# Side-chain replacements in a minibinder against a bacterial cyclic nucleotide-binding domain

The starting design was a 79-residue minibinder that lay across helices and strands of its target, a bacterial cyclic nucleotide-binding domain-containing protein. All structures and binding outcomes reported here were computed, and none was measured.

Target sequence: MRNQDLFNQLEENRSFAAGQTIFQEGEPGDNLYIVMEGEVDILMGGGHILETVGAGGILGELALVDDKPRSATATARTDCVLAPVSRTHFLALVRLTPSFAIQVMRVMAERLRRTTNQLRD

Starting design: EEEEEEEEERLKKIKEKILKKLEKRKGDDPELTRLVERLKELSPKDFFKGLSKLFPNFFFFKKNGSDPALRFLFIFLSQ

The binder's second helix ran alongside target Leu6 and Phe7 and reached target Ala92, Arg95 and Leu96. The end of its third helix and the following loop, from Lys53 to Phe60, covered a largely nonpolar surface that included target Leu10, Ile34, Met36, Leu93 and Phe100. Its first helix met target Leu96, and its C-terminal end met target Thr97 and Ser99.

Each mutant was made from the working design, the best obtained up to that point, and compared with it. All replacements were in the binder.

## 1. Leu39Lys + Leu42Ala

Leu39, in the second helix, and Leu42, in the loop after it, both rested against target Phe7. The mutant was predicted to bind far more weakly, and the starting design was retained.

No reliable placement on the target was found. A charged lysine and a short alanine probably left the aromatic ring without adequate nonpolar cover, although their separate effects could not be distinguished.

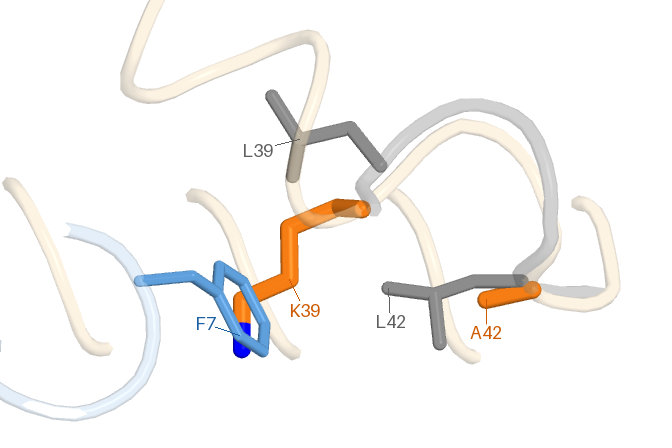
Leu39Lys + Leu42Ala overlaid on the starting pose near target Phe7, with old side chains in gray, new ones in orange and target residues in blue. Here and below, any dashes link polar atoms that lie close in one sampled model; some don't hold up in repeat predictions, and the text doesn't count them.

## 2. Leu32Asp + Arg38Met

In the second helix, Leu32 lay against target Ala92, Arg95 and Leu96, while Arg38 formed a salt bridge with target Asp5, hydrogen-bonded to Asn8 and touched Phe7. The modelled interface deteriorated sharply, and the pair was discarded.

Asp32 gained a salt bridge with target Arg95 and still met Leu96, but lost Ala92. Met38 kept only the contact with target Phe7. The new ion pair apparently could not offset placing a carboxylate on a nonpolar patch, giving up the polar bonds of Arg38, or both.

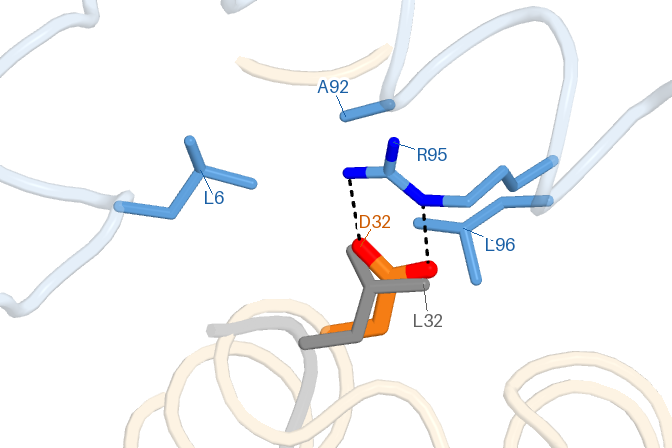
Leu32Asp beside target Leu6, Ala92, Arg95 and Leu96.

## 3. Pro56Ala + Gln79Met

Pro56, in the loop after the third helix, nestled among target Ile34, Met36, Ala83 and His89. The terminal Gln79 hydrogen-bonded to target Ser99. The replacements were predicted to be severely damaging and were not kept.

The complex could not be modelled with confidence. Proline both fills space and restrains the backbone, so its loss may have loosened a central part of the interface. Methionine also lacks the hydrogen-bonding amide of glutamine, and may have shared the blame.

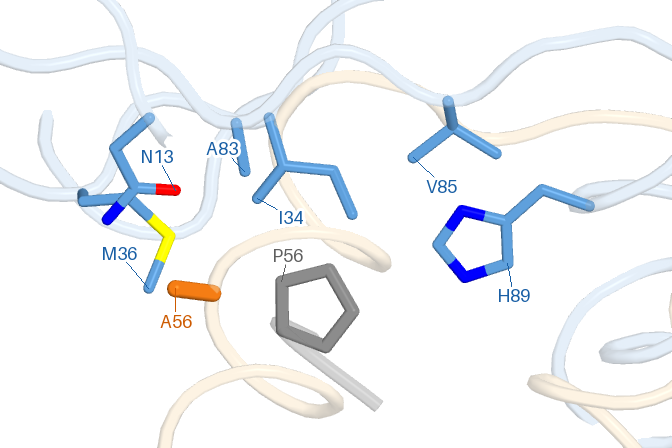
Pro56Ala overlaid on the starting pose among target Asn13, Ile34, Met36, Ala83, Val85 and His89.

## 4. Arg38Gln + Phe60Tyr

Arg38 engaged target Asp5, Phe7 and Asn8, and the loop residue Phe60 lay over target Met36, Ala55 and Gly56. Predicted affinity was essentially unchanged, so the working design stayed the same.

Gln38 hydrogen-bonded to target Asp5 and remained against Phe7, while Tyr60 preserved the contacts of phenylalanine. The salt bridge at position 38 therefore seemed dispensable, at least with a polar substitute.

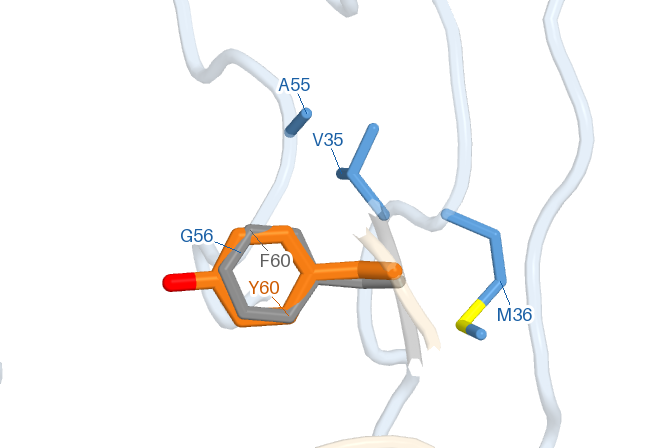
Phe60Tyr next to target Val35, Met36, Ala55 and Gly56.

## 5. Asp29Lys + Phe60Ile

Asp29, in the loop between the first two helices, formed a salt bridge with target Arg95. Phe60 covered target Met36, Ala55 and Gly56. The combination was predicted to be tolerated, without a gain, and was not adopted.

Lys29 brought a positive charge close to target Arg95. Ile60 touched target Met36 and Gly56 but not Ala55, and binder Pro56 lost contact with target His89. Solvent may have screened the like charges, and position 60 did not appear to need an aromatic ring.

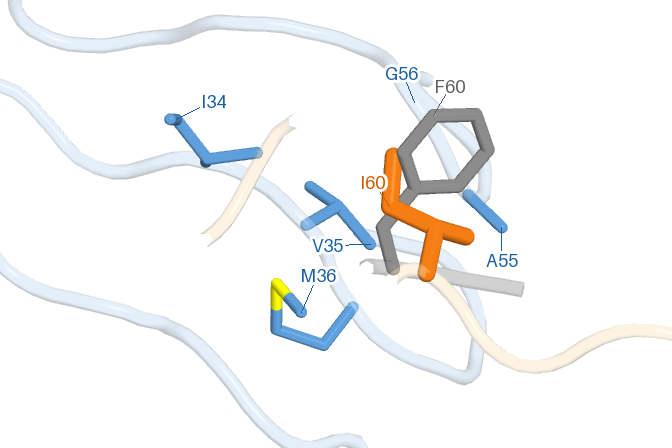
Phe60Ile with target Ile34, Val35, Met36, Ala55 and Gly56.

## 6. Arg34Met + Phe60His

Arg34, in the second helix, had no lasting contact with the target, whereas Phe60 sat on target Met36, Ala55 and Gly56. The modelled interface neither improved nor deteriorated appreciably, and the starting design remained in place.

Met34 reached target Asp5. His60 kept the contacts of phenylalanine and added a hydrogen bond to the backbone of target Gly56. These additions may have been too exposed to matter, since a polar bond at the surface must compete with water.

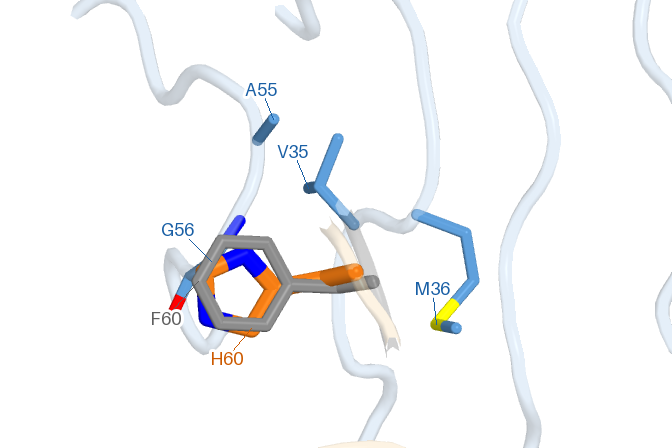
Phe60His alongside target Val35, Met36, Ala55 and Gly56.

## 7. Leu54Tyr + Phe60His

Leu54, at the end of the third helix, leaned on target Leu10 and made a backbone hydrogen bond to target His89. Phe60 again lay over target Met36, Ala55 and Gly56. The pair was predicted to impair binding greatly and was dropped.

No dependable bound structure emerged. Because His60 had been tolerated in the previous mutant, Tyr54 was the likelier cause. Its larger ring and polar hydroxyl may not have fitted the space that leucine occupied.

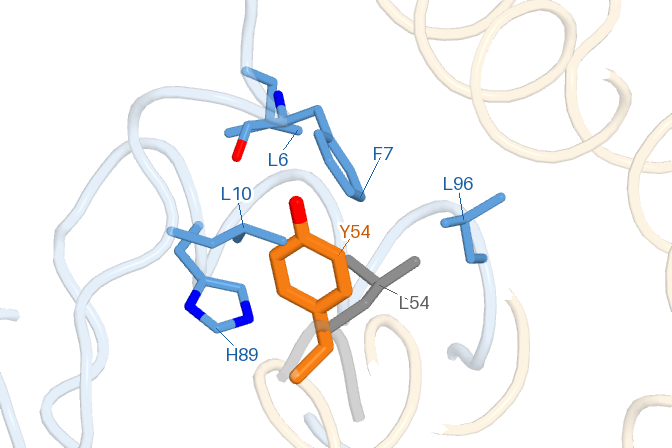
Leu54Tyr overlaid on the starting pose near target Leu6, Phe7, Leu10, His89 and Leu96.

## 8. Arg38Leu + Leu39Val

Both of these second-helix residues touched target Phe7, and Arg38 also bonded to target Asp5 and Asn8. Predicted affinity was much lower, and neither replacement was carried forward.

The mutant had no well-defined position on the target. Leucine at 38 could not supply the polar bond that glutamine had preserved, and valine at 39 was shorter and less suited to a helix. Either could have weakened the hold around target Phe7.

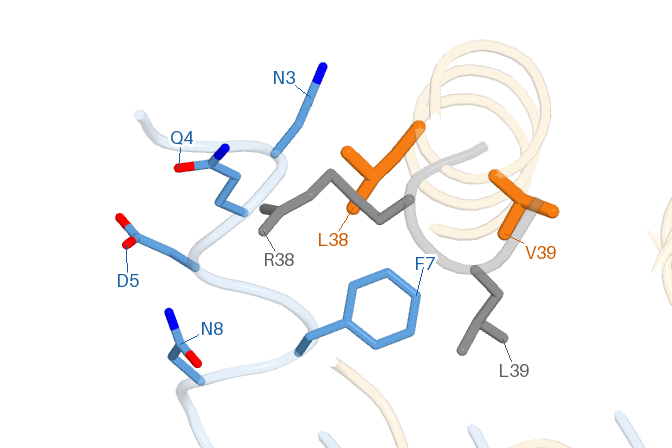
Arg38Leu + Leu39Val near target Asn3, Gln4, Asp5, Phe7 and Asn8.

## 9. Leu32Ile + Leu35Ile

On the second helix, Leu32 contacted target Ala92, Arg95 and Leu96, and Leu35 contacted target Phe7. This mutant was predicted to bind more weakly and was set aside.

Ile32 lost target Arg95, and Ile35 met target Leu6 instead of Phe7. Elsewhere, binder Phe61 gained a contact with target Glu37. Isoleucine matches leucine in size but branches nearer the backbone, so the result suggested that shape mattered at one or both positions.

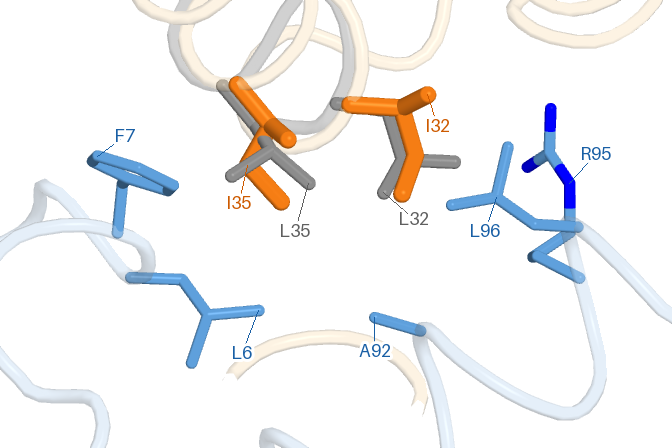
Leu32Ile + Leu35Ile against target Leu6, Phe7, Ala92, Arg95 and Leu96.

## 10. Glu1Ser + Phe61Gly

Neither the N-terminal Glu1 nor the loop residue Phe61 made a persistent contact with the target. The modelled interface improved, and this mutant became the working design.

Ser1 remained unengaged, but Gly61 formed a backbone-to-backbone hydrogen bond with target Met36, which lies in a strand. Binder Pro56 lost its contact with target His89. Glycine plausibly let the loop turn toward the strand, though a contribution from Ser1 was not excluded.

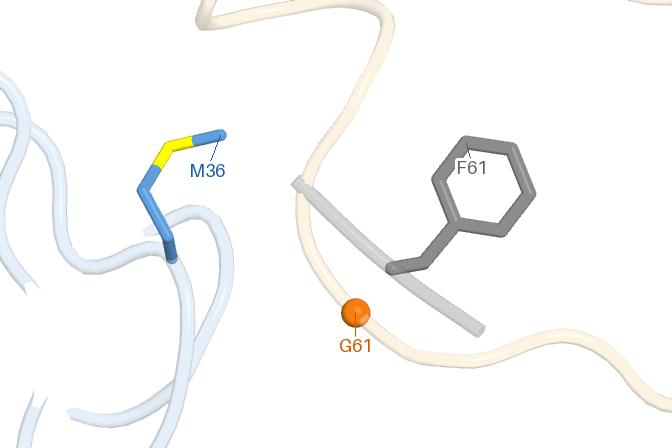
Phe61Gly beside target Met36.

## 11. Ile18Val + Leu70Met

Ile18, in the first helix, and Leu70, in the fourth, had no consistent target partners. The replacements were predicted to be neutral and were not retained.

Val18 and Met70 did not engage the target either, as expected for conservative exchanges outside the interface.

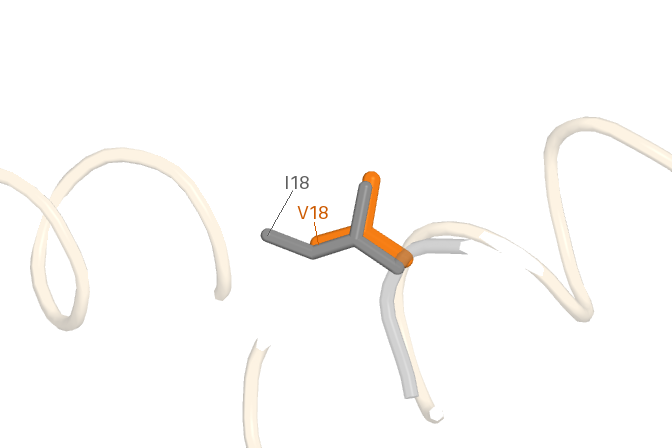
Ile18Val, with no target residue near enough to be drawn.

## 12. Arg25Lys + Phe60Ala

Arg25, in the first helix, hydrogen-bonded to the backbone of target Leu96, and Phe60 still covered target Met36, Ala55 and Gly56. The pair was predicted to be advantageous, and both replacements joined Ser1 and Gly61 in the working design.

Lys25 kept the hydrogen bond and also lay against target Leu96. Ala60 touched only target Met36, while binder Gln79 gained a contact with target Thr97. Given the earlier tolerance at position 60, its ring had probably contributed little. The gain could have come from the fit of lysine, from a less crowded loop beside Gly61, or from both.

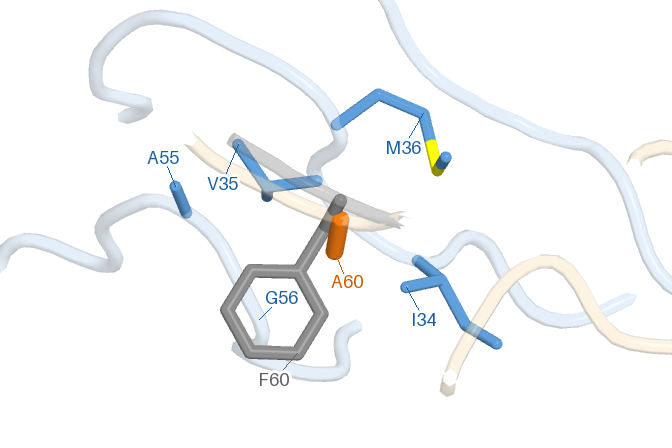
Phe60Ala near target Ile34, Val35, Met36, Ala55 and Gly56.

## 13. Leu54Gly + Gly61Ser

Leu54 touched target Leu10 and bonded through its backbone to target His89, while Gly61 bonded to the backbone of target Met36. The modelled interface deteriorated drastically, and the working design was kept.

No trustworthy binding arrangement was obtained. Glycine removed the side chain at 54 and may have destabilized the helix end, while serine may have restricted the loop at 61. Together with the tyrosine result, this suggested that position 54 needed a side chain close to leucine in size.

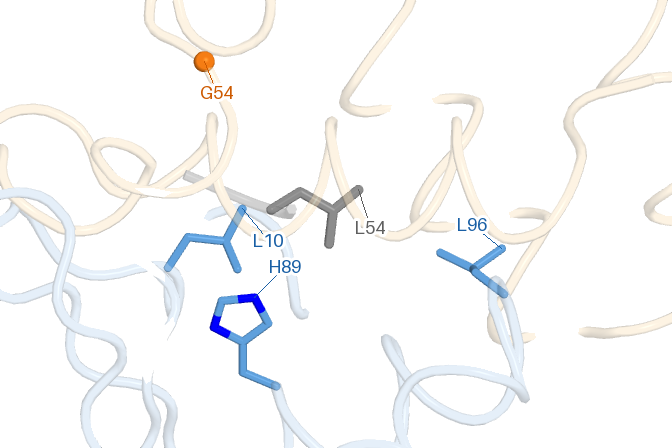
Leu54Gly overlaid on the working design's pose near target Leu10, His89 and Leu96.

## 14. Lys26Arg + Asn57His

Lys26, in the first helix, only grazed target Leu96, and the loop residue Asn57 rested on target Phe100. Predicted affinity stayed about level, and the mutant was not adopted.

Arg26 made no stable contact. His57 kept target Phe100, reached Leu93 and hydrogen-bonded to Thr97, but binder Lys53 lost a backbone hydrogen bond that it made to target His89 in the working design. The gains and the loss may have cancelled.

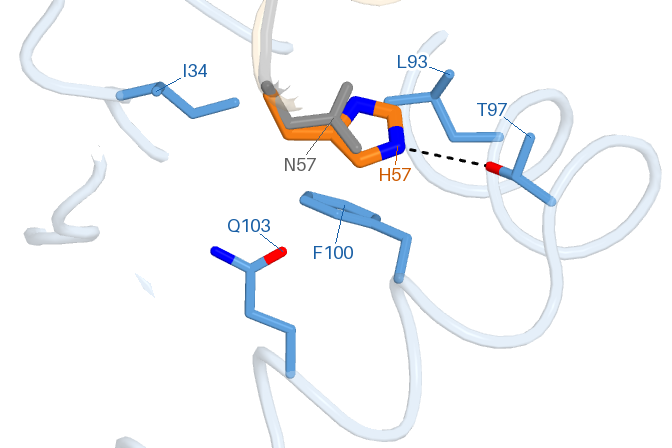
Asn57His among target Ile34, Leu93, Thr97, Phe100 and Gln103.

## 15. Glu23Asp + Asn57His

Glu23, in the first helix, did not engage the target steadily, and Asn57 touched target Phe100. The pair was predicted to be tolerated but no better, leaving the working design unaltered.

Asp23 found no partner. His57 again added target Leu93 and the bond to Thr97, this time without the loss at binder Lys53. Cancellation was thus an insufficient explanation, and the added contacts of histidine seemed to be worth little.

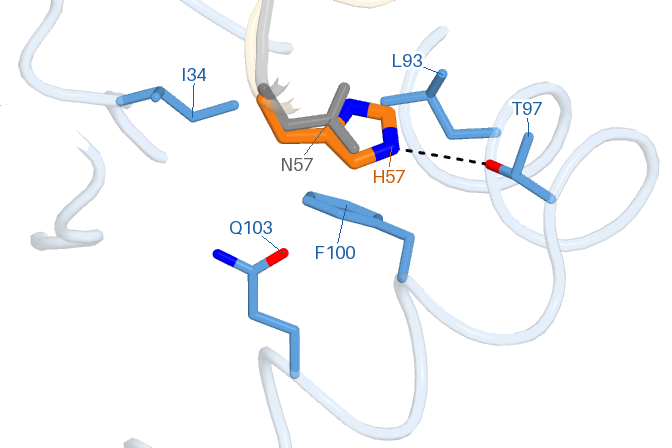
Asn57His beside target Ile34, Leu93, Thr97, Phe100 and Gln103.

## 16. Asn57His + Phe76Val

Asn57 contacted target Phe100, and Phe76, in the fourth helix, lay against target Thr97. The replacements were predicted to impair binding and were discarded.

Val76 no longer held the target. His57 touched target Leu93 and Phe100 without bonding to Thr97, and binder Lys53 again lost its bond to target His89. Since His57 had been tolerated twice, the shortened side chain at 76 was the probable cause.

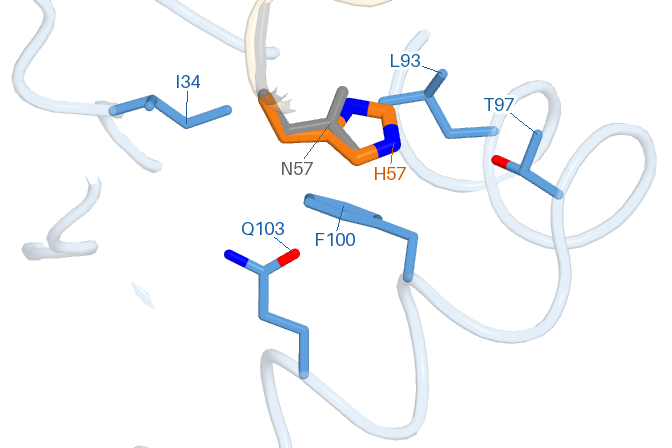
Asn57His with target Ile34, Leu93, Thr97, Phe100 and Gln103.

## The best design and what the target favors

The best design was mutant 12, carrying Glu1Ser + Arg25Lys + Phe60Ala + Phe61Gly. It was predicted to bind more tightly than the starting design, and its interface was modelled with confidence.

Final design: SEEEEEEEERLKKIKEKILKKLEKKKGDDPELTRLVERLKELSPKDFFKGLSKLFPNFFAGKKNGSDPALRFLFIFLSQ

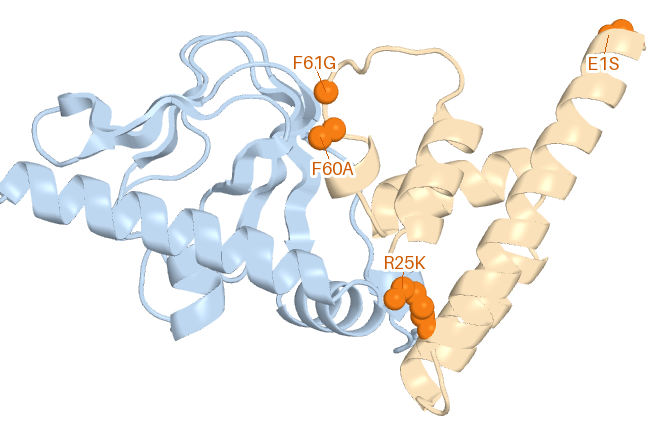
The whole final complex, with the target in pale blue, the binder in pale orange and the side chains that differ from the start as orange spheres.

The predictions favored a closely fitted nonpolar core, although paired replacements left individual contributions uncertain. This meant binder leucines at 35, 39 and 42 around target Phe7, at 32 against target Ala92 and Leu96, and at 54 against target Leu10. It also meant retaining binder Pro56 by target Ile34 and Met36, and Phe76 on target Thr97. Binder Phe55 and Phe58 contacted the target too, but were never varied.

Around this core, the predictions favored binder Ala60 and Gly61 beside target Met36, Lys25 at target Leu96, and a polar residue at 38 able to bond with target Asp5. Reversing the charge at binder position 29 or adding contacts at 57 made little predicted difference. The changes to avoid were those that put charge into the nonpolar patches or that shortened, enlarged or rebranched the side chains fitted to them.